User: How does a nanobody grip a surface that mixes acidic side chains with hydrophobic ones? The target is a class I SAM-dependent methyltransferase from Thermococcus, or possibly one domain of it.

Target sequence: MRKKFQEKHGFEPLDGHFLSVPIPTESADTVITTYAFHHVPDEEKEDAIKEMLRVLKPSGKIVIADVMFESEEEKMRIGEEDGLKEEIEDEYFVTVDKLRKICGKLGLECRFERVNRYVWIAELFTPDRKG

Starting nanobody: QVQLVESGGGLVQAGGSLRLSCAASRRVLDDLDVAWFRQAPGKEREFVAKIDGIDDSTTYGDSVKGRFTISRDKGKNTVYLQMDSLKPEDTAVYYCAARLIGKRGLSPERFAYWGQGTQVTVSS

Computed backbone of the complex, before any changes:
């Protein structure tokens, strides 16, 4: 799955380099990140999205596939129910509600698809776009 | 925390077969990466096999490829390691390990949850 996204949709940022992607402004049709966004600290996620937007052509989109949760409350509930609390707390797994807030702040449309219990795909793009 | 329990270990003659099972205290194994590791006395834990939590794709260590098969029984919350053509070199404690999907690397520190292990002894 990860390789298919990369081969079809453009580039994937290197580990830990979400805030300074070595790609020219407005050069990519799609920015894809898979199973990596949870490494970005919560307070840096908005800036990471801004940097992905910088690289993106005006008509492009951002695709984030990662372990996600609907909200912080749901993250904690699933961690307890599934016995995965320590592993979930070791990372900065994003929540859908936080991504929606970031999208609203940045003027982006966002769509979400849940792939399974833990994995979501988020698509972020400008409102002028019918994706 | 999710707890893993291995079963199926024992004593077997060279050339024989065993099937190991891994069960979990929570119904999560269908959606996790699950791996088997082994540790012979005086050695570090060695990767044996992994089944991916997204698409059930499998990965094997070079020393067991073609002889061992990892599989998942969807809906039964159980992962198996079928071990065929066993050799004395396969003697070890076998551990089931698991982690959230989407992670990379096959070294033991890349896995978060571990069973207590089950002894496999292959006699000549």
């Amino acid at each position: 799955m990860r390789k298919k996204f990369q081969e079809k949709h453009g580039f994937e940022p290197l580990d830990g380099h979400f805030l300074s992607v070595p790609i020219p402004t407005e050069s990519a049709d799609t920015v894809i990140t898979t199973y990596a966004f949870h490494h970005v600290p919560d307070e840096e996620k908005e800036d990471a999205i801004k940097e992905m937007l910088r690289v993106l052509k005006p008509s492009g989109k951002i695709v984030i596939a990662d372990v996600m949760f609907e909200s912080e409350e749901e993250k904690m509930r699933i961690g307890e129910e599934d016995g995965l609390k320590e592993e979930i707390e070791d990372e900065y797994f994003v929540t859908v509600d936080k991504l929606r807030k970031i999208c609203g702040k940045l003027g982006l449309e966002c769509r979400f698809e849940r792939v399974n219990r833990y994995v979501w795909i988020a698509e972020l793009f400008t409102p002028d776009r019918k994706g | 925390q999710v707890q893993l329990v291995e079963s199926g270990g024992g004593l077997v003659q060279a050339g024989g077969s065993l099937r190991l099972s891994c069960a979990a205290s929570r119904r999560v194994l269908d959606d996790l990466d699950v791996a088997w590791f082994r540790q012979a006395p005086g050695k570090e834990r060695e990767f044996v096999a992994k089944i991916d939590g997204i698409d059930d794709s499998t990965t094997y260590g070079d020393s067991v490829k073609g002889r061992f098969t990892i599989s998942r029984d969807k809906g039964k919350n159980t992962v198996y390691l079928q071990m065929d053509s066993l050799k004395p070199e396969d003697t070890a404690v076998y551990y089931c390990a698991a982690r959230l999907i989407g992670k990379r690397g096959l070294s033991p520190e890349r896995f978060a949850y571990w069973g207590q292990g089950t002894q496999v002894t292959v006699s000549s």

Model: It must cover nonpolar patches without stranding charges. Every structure and effect here is predicted, and none is measured. Numbering runs sequentially along each chain. Each variant mutates one nanobody residue in the incumbent, the best design so far, and the partners named for nanobody residues belong to the target.

User: In CDR3, Leu100 lies against Glu87, Ile88, Phe93 and Tyr118, with a backbone hydrogen bond to Glu87. What is expected of alanine in place of Leu100?

Model: Probably unchanged binding, so the incumbent stays. Alanine only grazes Glu87, but new backbone hydrogen bonds from the nanobody's Asp31 and Gly53 to Asn116 may compensate.

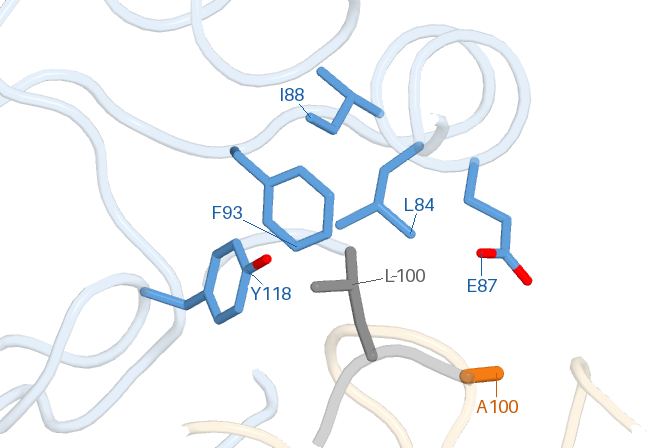
Alanine in place of Leu100 near Glu87, Phe93 and Tyr118, with the old side chain gray, the new one orange and target residues blue. Each close-up shows one of several predicted models, with close polar atoms joined by dashes; some don't hold up in repeat predictions, and the text doesn't count them.

User: Leu32 in CDR1 touches Leu84. Would tyrosine in place of Leu32 outcompete the incumbent?

Model: No, it would plausibly lose badly. No reliable pose emerges; the ring may be too bulky for this spot.

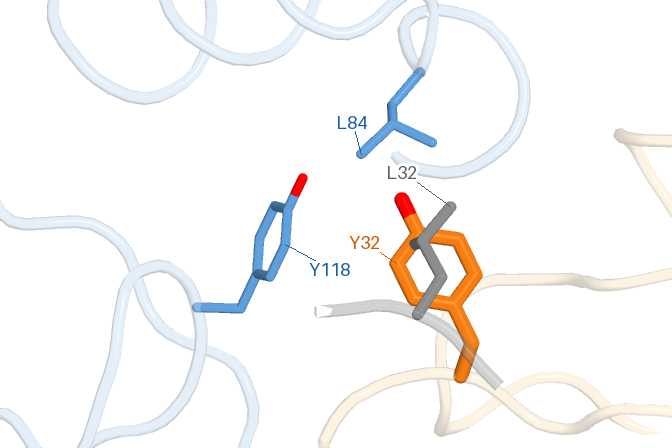
Tyrosine in place of Leu32, near the target's Leu84 and Tyr118.

User: Lys103 in CDR3 forms a salt bridge with Glu87. Does leucine in place of Lys103 strengthen the hold?

Model: No, predicted binding weakens and the pose becomes uncertain. Leucine presumably suits these acidic surroundings less than a positive charge does.

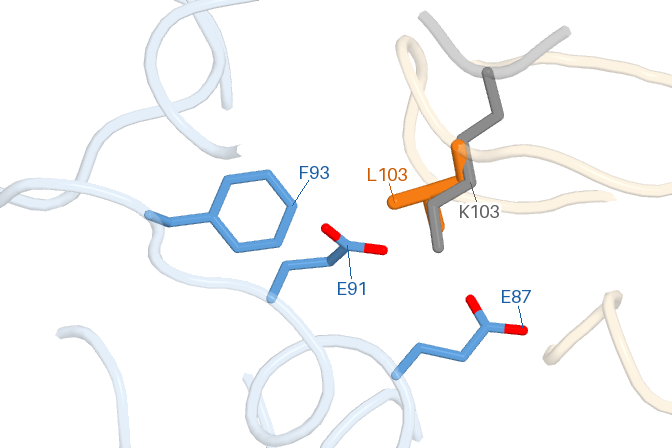
Leucine in place of Lys103, near the target's Glu87 and Glu91.

User: Arg26 in CDR1 hydrogen-bonds to the backbone of Glu80 and Glu81 and rests on Asp82. What should glycine in place of Arg26 do?

Model: Probably diminish binding. The placement is unsettled, perhaps because glycine loosens the loop and offers no side chain to this acidic helix.

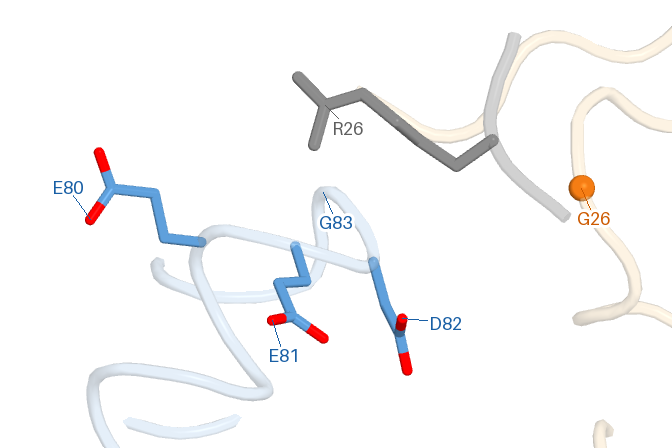
Glycine in place of Arg26, beside the target's Glu80, Glu81 and Asp82.

User: Tyr113 in CDR3 contacts Leu84 and Glu87, hydrogen-bonding to the latter. Would alanine in place of Tyr113 win?

Model: Plausibly not; they look evenly matched, and the incumbent remains. Alanine hardly reaches Glu87, and the nanobody's Lys103 loses its salt bridge. Neither the ring nor that bridge seems essential here.

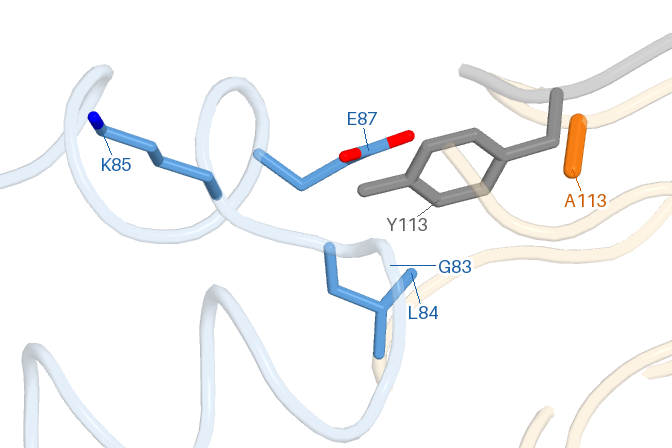
Alanine in place of Tyr113, near the target's Leu84 and Glu87.

User: Does tryptophan in place of Leu100, which meets Glu87, Ile88, Phe93 and Tyr118, tighten the grip?

Model: No, predicted binding is far weaker, with no dependable pose. The space among those residues is probably too small for an indole.

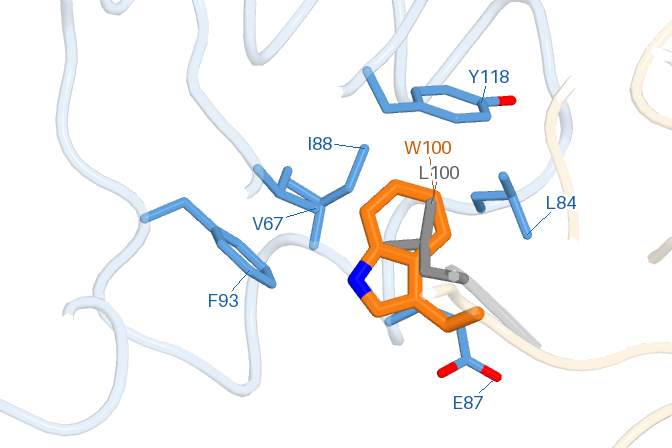
Tryptophan in place of Leu100, among the target's Ile88, Phe93 and Tyr118.

User: What is expected of tryptophan in place of Tyr113, the neighbor of Leu84 and Glu87?

Model: Probably much poorer binding, and the complex cannot be placed with confidence. Since alanine is tolerated, excess bulk is a likelier cause than the missing hydroxyl.

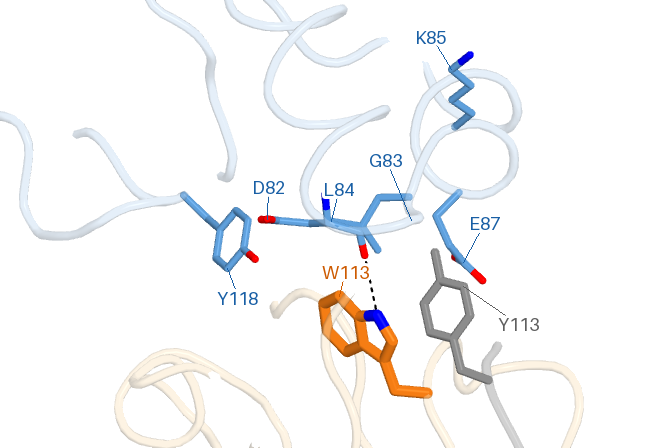
Tryptophan in place of Tyr113, near the target's Leu84 and Glu87.

User: Ile54 in CDR2 leans on Tyr35. Would valine in place of Ile54 beat the incumbent?

Model: Yes, plausibly, and it becomes the incumbent. Valine contacts Val119 instead, and the nanobody's Gly53 gains a backbone hydrogen bond to Asn116. A shorter side chain may let the loop settle closer.

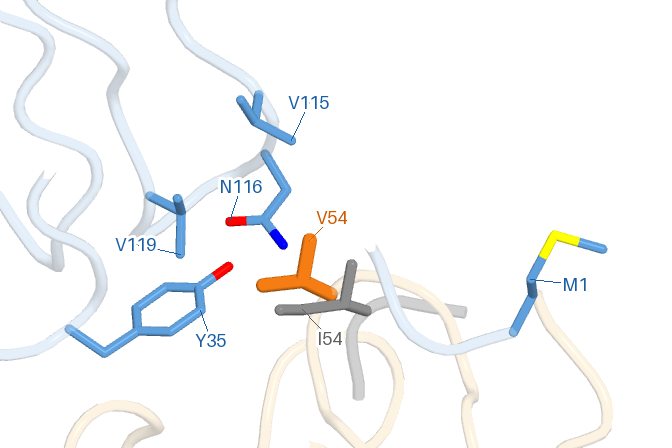
Valine in place of Ile54, near the target's Tyr35, Asn116 and Val119.

User: Leu100 now touches Leu84 as well as its earlier partners. Does alanine in place of Leu100 strengthen this incumbent's hold?

Model: No, modelled binding drops sharply and no convincing pose remains. The same mutation was neutral before. Perhaps the compensation is spent, since the nanobody's Gly53 already bonds to Asn116.

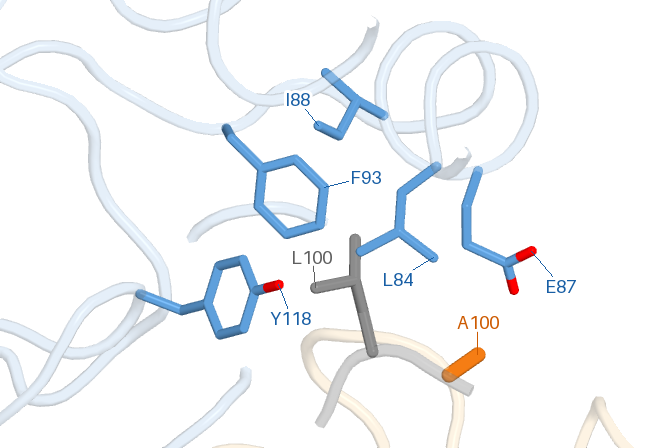
Alanine in place of Leu100, near the target's Leu84, Ile88 and Phe93.

User: Asp31 in CDR1 sits against Asn116 and Tyr118. What is the outlook for isoleucine in place of Asp31?

Model: Probably diminished binding. Isoleucine touches Leu84 and Tyr118, and the nanobody's Lys103 pairs with Glu91, but its Gly53 and Val54 let go of Asn116 and Val119. Hydrophobic contact around Leu84 seems to come at CDR2's expense.

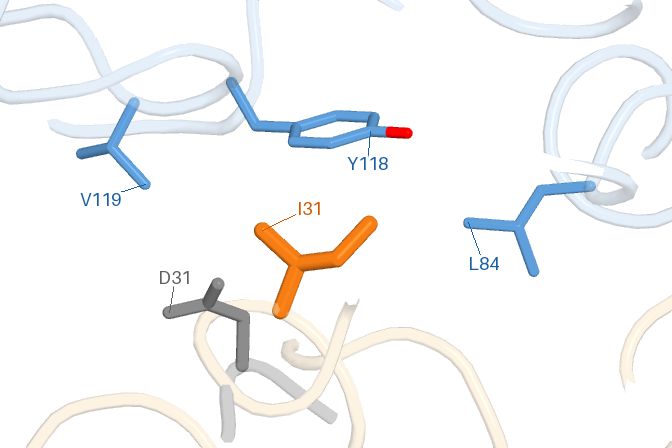
Isoleucine in place of Asp31 near the target's Leu84 and Tyr118, with the old binder laid onto the new pose.

User: Val28 in CDR1 contacts Asp82. Would lysine in place of Val28 come out ahead?

Model: No, it would plausibly fall far behind, with no trustworthy pose. The nearby opposite charge is not enough; this position may need a compact side chain.

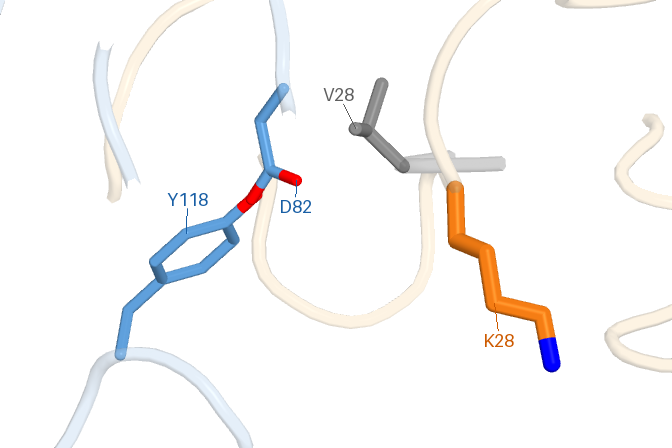
Lysine in place of Val28 near the target's Asp82, with the variant laid onto the earlier design's pose.

User: Does glutamate in place of Leu100, amid Leu84, Glu87, Ile88, Phe93 and Tyr118, improve the hold?

Model: No, computed binding is much weaker and the pose is unresolved. A carboxylate would likely be stranded among hydrophobic groups and repelled by Glu87.

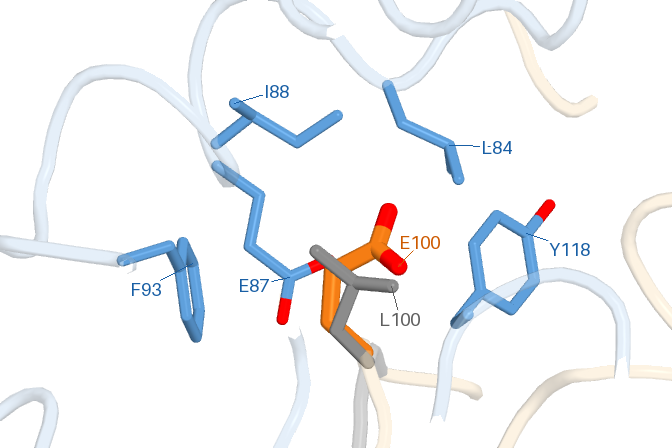
Glutamate in place of Leu100 near the target's Glu87 and Phe93, with the variant laid onto the earlier design's pose.

User: Ser57 in CDR2 has no lasting target contact. What is expected of methionine in place of Ser57?

Model: Probably unchanged binding, so serine stays. Methionine finds no steady partner either, and the nanobody's Leu100 loses touch with Ile88 at no evident cost.

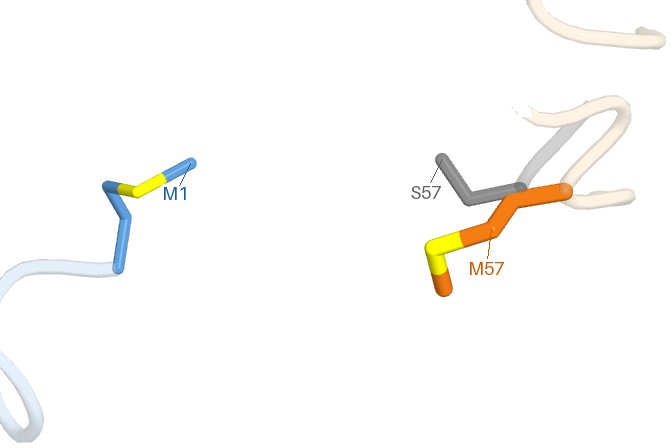
Methionine in place of Ser57, with the target's Met1.

User: Ile101 in CDR3 rests against Tyr35 and Val119. Would tyrosine in place of Ile101 overtake the incumbent?

Model: Yes, plausibly, and it is carried forward. Tyrosine touches Tyr35, His38, Val67 and Phe93 and hydrogen-bonds to His38. The nanobody's Asp31 gains a backbone hydrogen bond to Asn116, and its Val54 reaches Val115. Either the ring or these shifts could be responsible.

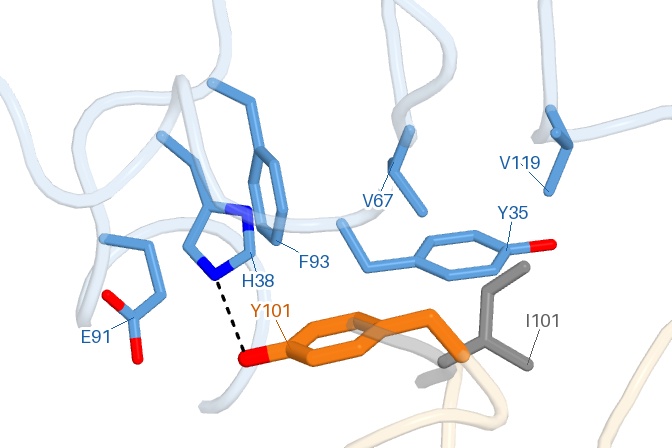
Tyrosine in place of Ile101, near the target's Tyr35, His38 and Phe93.

User: Given those contacts with Tyr35, His38, Val67 and Phe93, does threonine in place of Tyr101 strengthen the hold?

Model: Yes, predicted binding improves, making this the incumbent. Threonine touches only Tyr35, while the nanobody's Lys103 regains its salt bridge with Glu87. Both replacements for isoleucine carry a hydroxyl, so some polarity may help, but the contacts do not fully explain the gain.

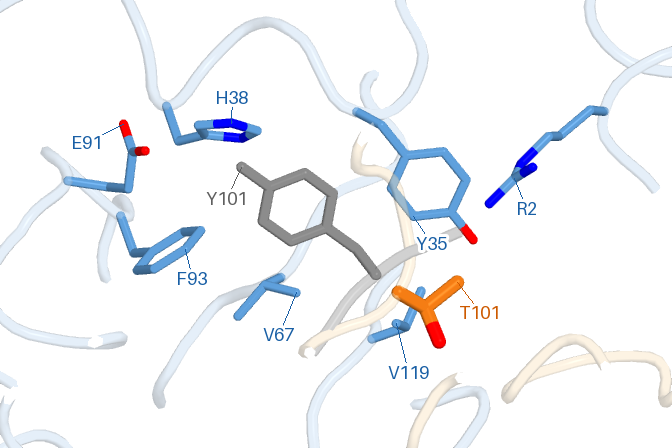
Threonine in place of Tyr101, near the target's Tyr35 and His38.

User: Tyr113 still contacts Leu84 and hydrogen-bonds to Glu87. What is expected of arginine in place of Tyr113?

Model: Probably diminished binding. Arginine hydrogen-bonds to the backbone of Gly83, while the nanobody's Val2 loses its own bond there and its Arg26 releases Glu80 and Asp82. The long side chain seems to displace useful neighbors.

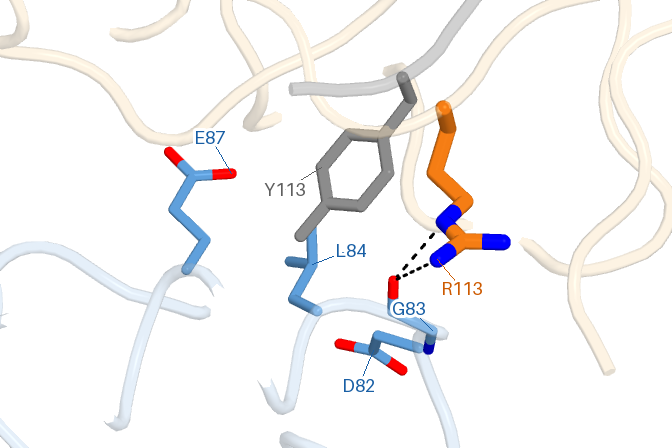
Arginine in place of Tyr113, near the target's Gly83 and Glu87.

User: Which design is best overall?

Model: The one with valine in place of Ile54 and threonine in place of Ile101. It is predicted to bind far better than the start, with a confidently modelled interface.

Final nanobody: QVQLVESGGGLVQAGGSLRLSCAASRRVLDDLDVAWFRQAPGKEREFVAKIDGVDDSTTYGDSVKGRFTISRDKGKNTVYLQMDSLKPEDTAVYYCAARLTGKRGLSPERFAYWGQGTQVTVSS

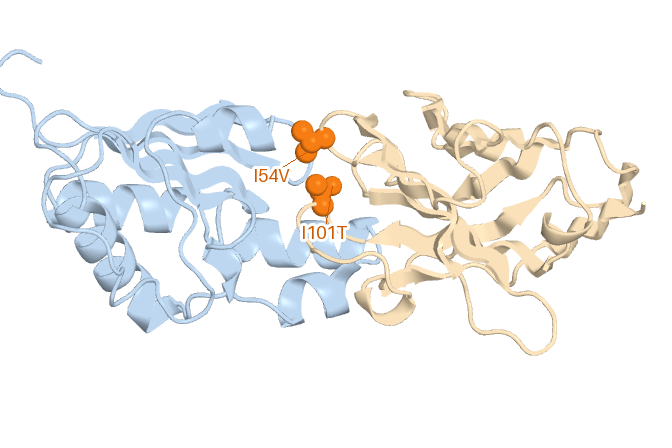
The final complex, with the target pale blue, the nanobody pale orange and the side chains that differ from the start as orange spheres.

User: What does this target want from a binder?

Model: The predictions favor a medium-sized hydrophobic residue, Leu100, against the target's Val67, Phe93 and Tyr118, with Leu32 covering Leu84 and Tyr118. They favor positive side chains at the acidic helices, Arg26 by Glu80 to Asp82 and Lys103 by Glu87, but a compact Val28 beside Asp82. Asp31 and Gly53 make backbone hydrogen bonds to Asn116, while the small Val54 meets Val115 and Val119, and Thr101 meets Tyr35.

On the nanobody, they argue against larger aromatics at positions 32, 100 and 113, glutamate at 100, lysine at 28, arginine at 113, isoleucine at 31 and removing the charge at 26 or 103. Alanine at 100 is also risky, being tolerated only in the starting design.